Interface chemistry of a minibinder for a Leminorella CdiI protein

The target is a CdiI immunity protein domain-containing protein from Leminorella.

Target sequence: MNTAIRSLTEIESQLTTPTFFDFLQHIDLYSALDARDEADFDERWMAEFDRLSQETFSEEVNRLIDRLRELAFKGAYRVIQDADAAARVSDDVELIAKSLALGEEESWPTAFLWASYRRGELPH

Starting binder: MSIIEEVKELAEEVIEILEEKMRKSRRNRRKYRKQKDFIEFMLRVVSSGDPDEEFLKLYLKYLKYVEKKLE

This is the structural model for those sequences.
Amino acid sequence: MNTAIRSLTEIESQLTTPTFFDFLQHIDLYSALDARDEADFDERWMAEFDRLSQETFSEEVNRLIDRLRELAFKGAYRVIQDADAAARVSDDVELIAKSLALGEEESWPTAFLWASYRRGELPH
Amino acid sequence: MSIIEEVKELAEEVIEILEEKMRKSRRNRRKYRKQKDFIEFMLRVVSSGDPDEEFLKLYLKYLKYVEKKLE
Repeated sequence: MNTAIRSLTEIESQLTTPTFFDFLQHIDLYSALDARDEADFDERWMAEFDRLSQETFSEEVNRLIDRLRELAFKGAYRVIQDADAAARVSDDVELIAKSLALGEEESWPTAFLWASYRRGELPH
Repeated sequence: MSIIEEVKELAEEVIEILEEKMRKSRRNRRKYRKQKDFIEFMLRVVSSGDPDEEFLKLYLKYLKYVEKKLE
């Protein structure tokens, strides 16, 4: 559990970096979002969502996950001014946070979703 | 009615609409599940925290957008 909190605190630090989401204004946002609706991405995303929804986290970890989701939603919205798109970013952060809280370093949420954000790309 | 109560009432209403849509339609079920999960997260934040007024207005804006798209 301390390891989960440590991992999530590291993500929090990155999400609160003022320029973390700036890349969202330099991409073709609607094209990237449309690509995410294609079967290969959408089916994998939902499979990971279902898998991670089976996990039980402590109350403290769950509160931190919700805080990370809020930071992501606010941060993305500030840049793109589109609440629906910002909600999608926040949804990704839920999967990323849950995966990292479990210590998964090579999972799809960690190795693909989070890695994309760290590179300044919207996963699709 | 306060903005907090307005957000809570609309969120609960939109969740019910999403649940009905998921029962009636398979086409957009994945999208409705994601929207429901996000709105449940909003409810947790609004209910347990002290959310600032700017983001309460943003949550309300999102909820109205989703409700309109579901009609």

All structures here are computed, and every effect on binding is a prediction untested by experiment.

The starting binder is the first template, meaning the best design so far. The first step swaps K34N, F38L and L58F. Binder K34 pairs with target D42, F38 rests on target F73, A87 and S90, and L58 meets target F73 and Y77. The predicted outcome is a large decline in binding. The binder cannot be placed reliably, so no contacts explain the loss.

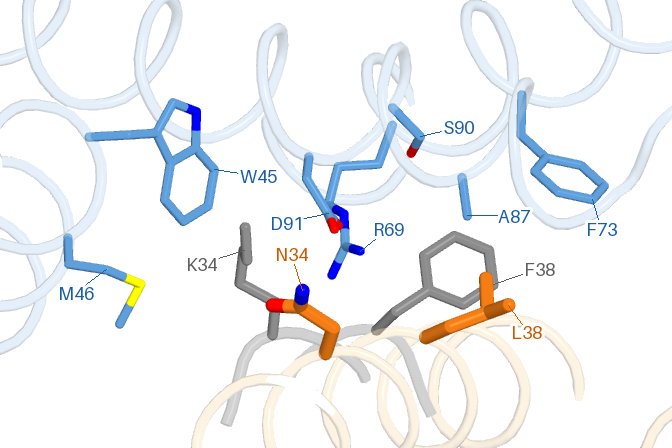
F38L and K34N near target M46, F73 and A87, with old side chains gray, new ones orange and target residues blue. Each close-up shows one of several predicted models, with close polar atoms joined by dashes; the discussion ignores those that don't recur across predictions.

R30H and F38I alter the same phenylalanine and an arginine that pairs with target D42 and E43. Together they impair predicted binding. H30 hydrogen-bonds to D42, while I38 touches target A87 and D91 but leaves F73. Losing either the salt bridges or the contact between rings could be responsible.

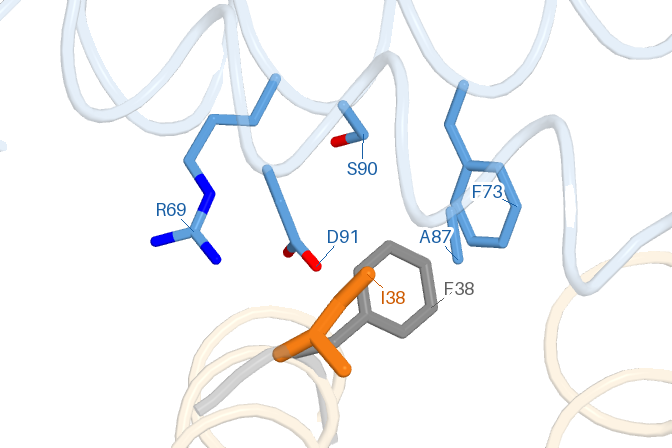
F38I beside target F73, A87 and D91.

Next come F41Y and R44Y, where F41 lies across target D66, R69 and E70, and R44 pairs with D66. Following these swaps, modelled binding is greatly reduced. Y41 hydrogen-bonds to the backbone of D66 but leaves E70, and Y44 only grazes D66. The added hydroxyl may fit poorly where the plain ring sat.

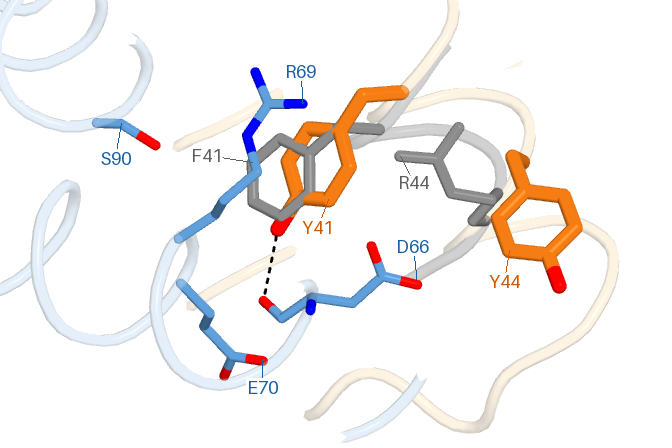
F41Y and R44Y with target D66, R69 and E70.

F41W, F55Y and Y62P replace that ring, another against target K74, and a tyrosine covering target A83, D84 and A87. Applied to the template, they strongly disfavor predicted binding. W41 and Y55 both reach target F73, but P62 retains only A83, and two salt bridges to target D42 disappear. Proline may also distort the binder's third helix.

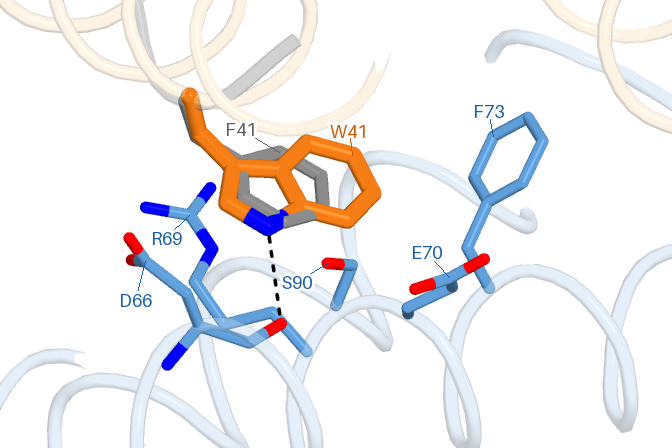
F41W among target D66, R69, E70 and F73.

F41D and L58Q put polar groups in place of the ring over target R69 and the leucine on target F73 and Y77. Introducing them sharply lowers computed affinity. D41 pairs with R69 but approaches the like charge of target E94, and Q58 loses F73. A new salt bridge apparently cannot replace the nonpolar packing.

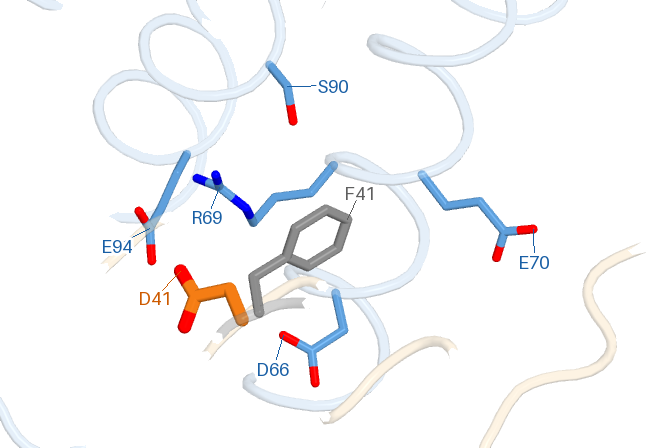
F41D near target R69 and E94.

The next step combines R30S, R33F and V45K in the binder's second helix. The arginines pair with target D42, E43 and D50, while V45 just brushes target E70. The predicted outcome is essentially no change, and the template stays. S30 hydrogen-bonds to D42, F33 keeps contact with target M46 and F49, and K45 pairs with E70, perhaps offsetting the lost salt bridges.

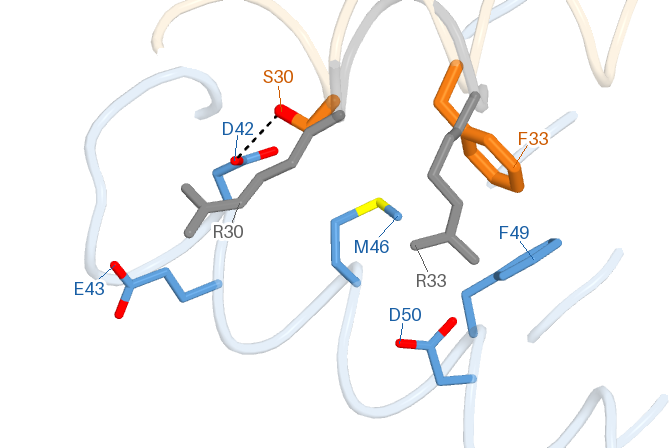
R30S and R33F facing target D42, M46, F49 and D50.

V45L and L58I revisit the valine near target E70 and the leucine on target F73 and Y77. The pair improves predicted binding and enters the template. L45 now rests against E70, while I58 keeps Y77 but leaves F73. Longer reach at 45, a better-fitting branched shape at 58, or both may account for the gain.

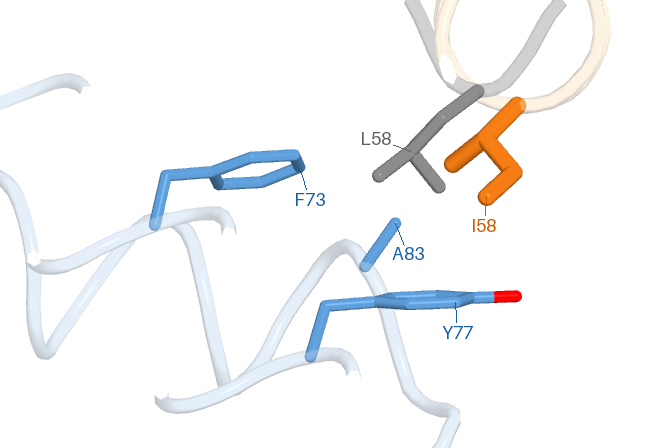
L58I beside target F73, Y77 and A83.

R44K changes the partner of target D66, and I58L restores leucine against target Y77. Following this step, modelled binding is much reduced. K44 keeps the salt bridge and L58 regains target F73, but binder F55 loses both F73 and Y77. Isoleucine may let that neighboring ring settle better, though the lysine's effect cannot be separated.

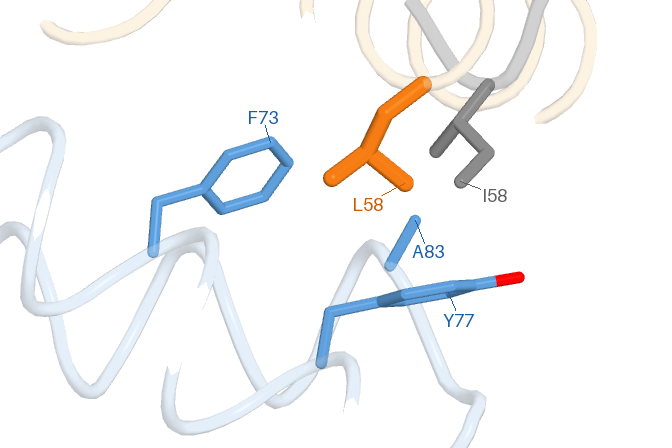
I58L beside target F73, Y77 and A83.

F38Y, F41H and L45F alter a row of side chains spanning target A87, F73, R69 and E70. Applied to the template, they heavily disfavor computed binding. Most packing persists and H41 hydrogen-bonds to target D66, so the contacts explain little. Burying more polar rings may carry a cost in shed water.

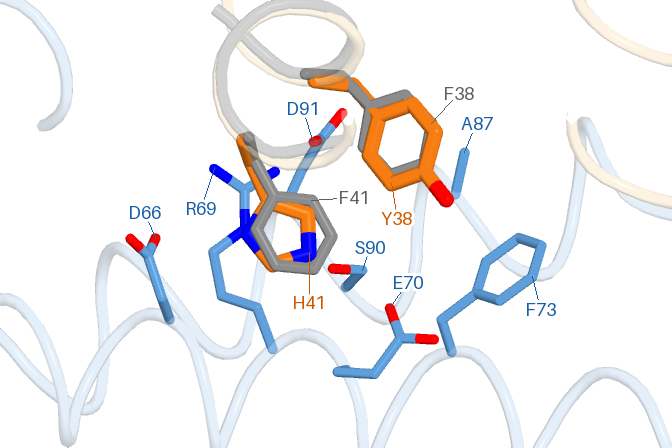
F38Y and F41H with target D66, R69, F73 and A87.

D37N and Y65F follow. Binder D37 pairs with target R69 but lies near the acidic D91 and E94 of the target, and Y65 leans on target D84. Introducing the swaps keeps predicted affinity about level, and neither is retained. N37 hydrogen-bonds to E94, while F65 makes no lasting contact. Relief from repulsion may balance the lost interactions.

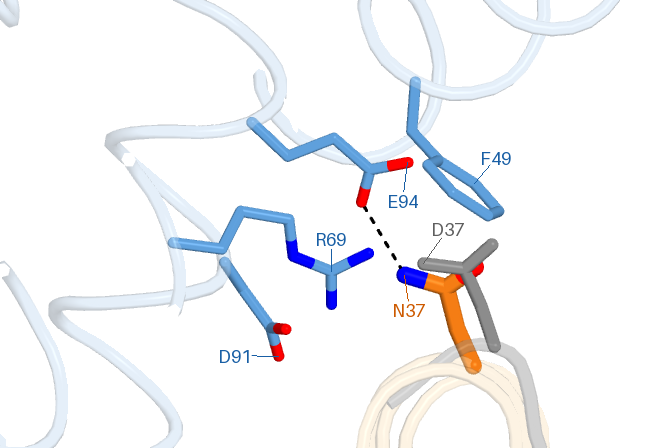
D37N among target F49, R69, D91 and E94.

Another step makes K31L, F55Y and Y65R. K31 has no stable partner, F55 touches target F73, K74, Y77 and R78, and Y65 meets target D84. The outcome for modelled binding is little change, leaving the template in place. Y55 loses R78 but hydrogen-bonds to the backbone of K74, and R65 pairs with D84. These positions seem tolerant.

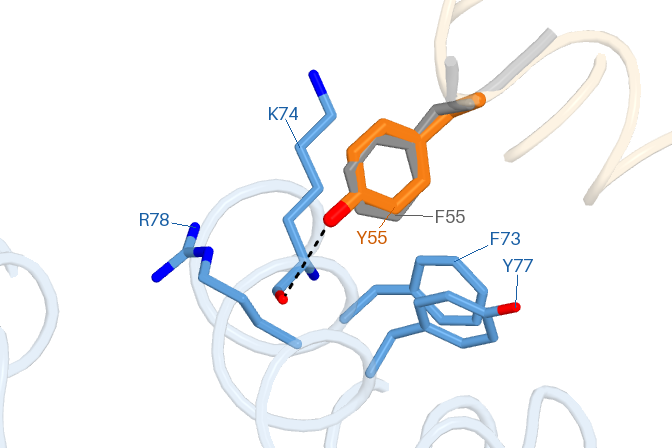
F55Y against target F73, K74, Y77 and R78.

D37K, I58A and Y62H replace residues touching target R69, Y77 and A83, respectively. The combination severely impairs predicted binding. K37 contacts only target F49, forming no salt bridge with the nearby acids. A58 touches target F73 and Y77, and H62 trades packing for a hydrogen bond to target D84. The smaller side chains at 58 and 62 probably cover this surface less well.

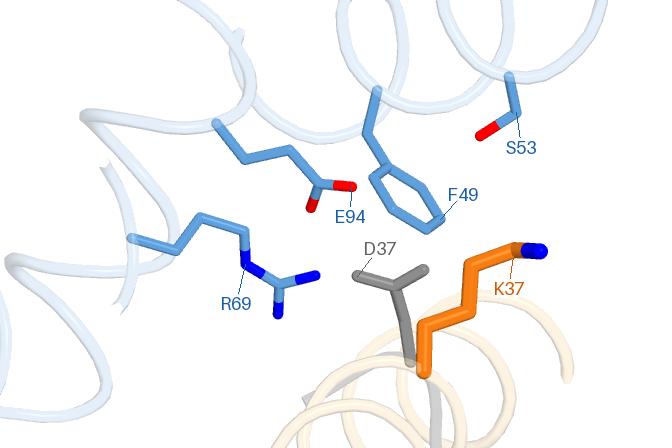
D37K near target F49, R69 and E94.

D37N returns alongside P51G and Y59S. D37 still pairs with target R69, loop residue P51 has no regular contact, and Y59 lies on target F73. Following these swaps, computed binding is enhanced, and all three join the template. N37 again hydrogen-bonds to target E94, while G51 and S59 merely skim target E70 and F73. Since D37N brought no gain when paired with Y65F, a more flexible loop or reduced bulk at 59 may contribute.

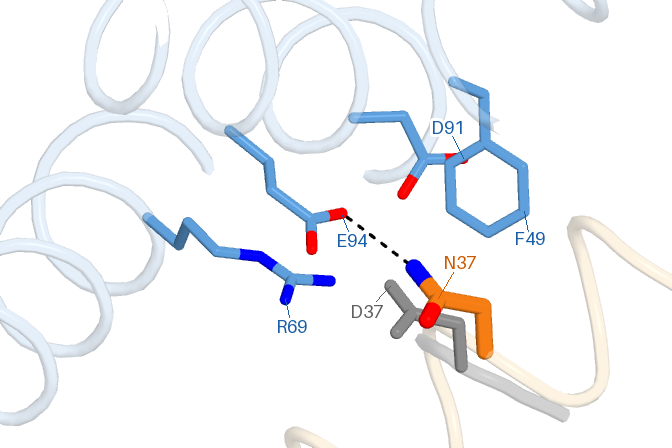
D37N with target F49, R69, D91 and E94.

R44D and D52S replace the salt-bridge partners of target D66 and K74, which also sit near like charges on target R69 and E70. Applied to the template, they are roughly neutral for predicted binding and are not kept. D44 loses regular contact, whereas S52 hydrogen-bonds to E70 and K74. Those bonds and reduced repulsion may compensate for the missing bridges.

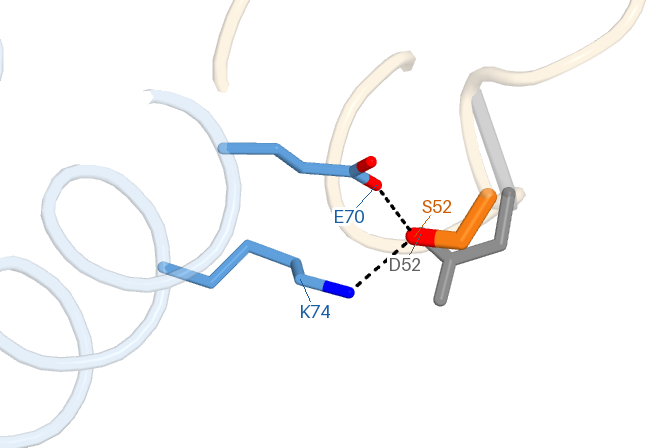
D52S beside target E70 and K74.

F38N, D52Y and E54Q change the ring on target F73, A87 and S90 and the acids paired with target K74 and R78. Introducing them lowers expected affinity. N38 hydrogen-bonds to target R69 and D91, Y52 hardly reaches target E70, and Q54 keeps only K74. The new bonds seem insufficient to replace the aromatic packing and charge pairs.

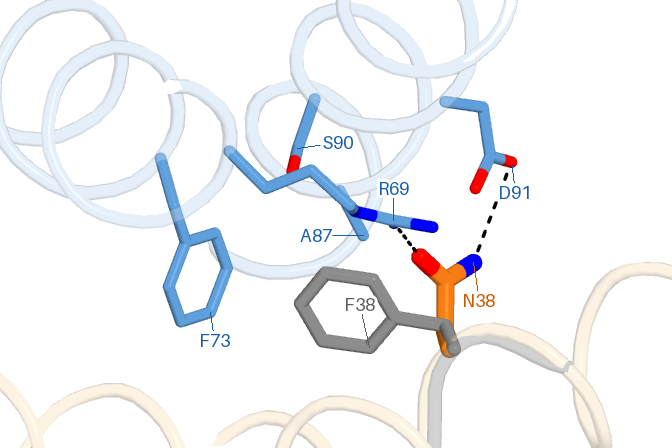
F38N among target R69, F73, A87 and D91.

K8V, E12K and R23A alter residues in the binder's first helix that have no sustained contact with the target. The predicted outcome is no appreciable change, and the template stands. The replacements make no sustained contact either, which probably explains the result.

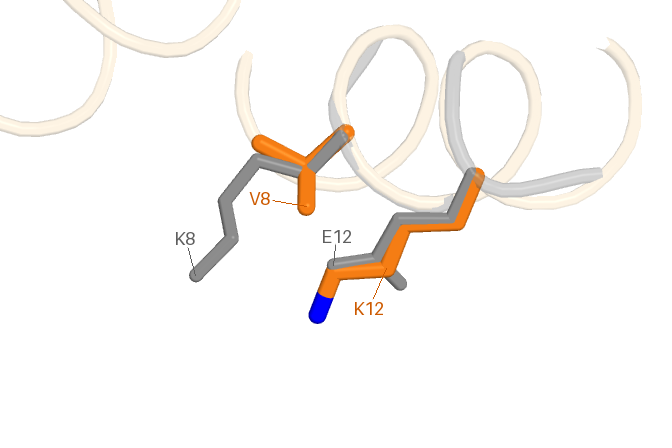
K8V and E12K, with no target residue near enough to draw.

The best design therefore carries D37N, V45L, P51G, L58I and Y59S. Its interface is modelled with confidence, and it is predicted to bind far better than the starting binder.

Final binder: MSIIEEVKELAEEVIEILEEKMRKSRRNRRKYRKQKNFIEFMLRLVSSGDGDEEFLKISLKYLKYVEKKLE

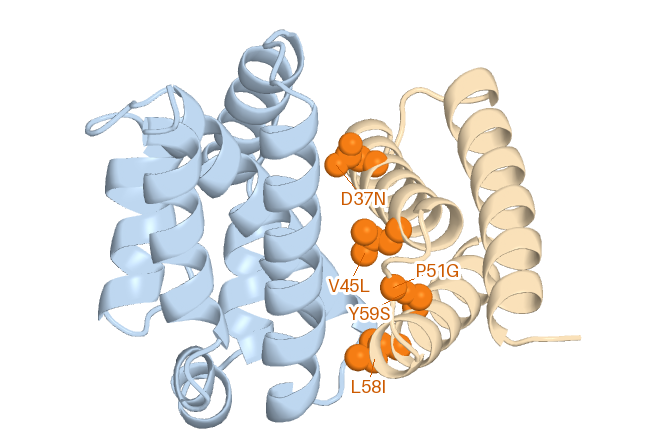
The final complex, with the target pale blue, the binder pale orange and side chains that differ from the start as orange spheres.

The predictions favor a binder built around two phenylalanines, F38 on target F73, A87 and S90, and F41 across target D66, R69 and E70. Every step replacing either fares worse, although each includes other swaps. In the third helix, they favor isoleucine at 58 against target Y77, tyrosine at 62 over target A83 and D84, and an aromatic ring at 55 by target K74. Leucine at 45 extends the packing onto target E70.

Around this core, the favored binder presents basic residues at 30, 33 and 34 to target D42 and D50, neutral asparagine at 37 to target E94, and small residues at 51 and 59. Positions 30, 33, 44, 52 and 65 accept some changes in combination. The predictions argue against exchanging core packing for hydrogen bonds or charges, enlarging the two central rings, or placing proline in a contacting helix.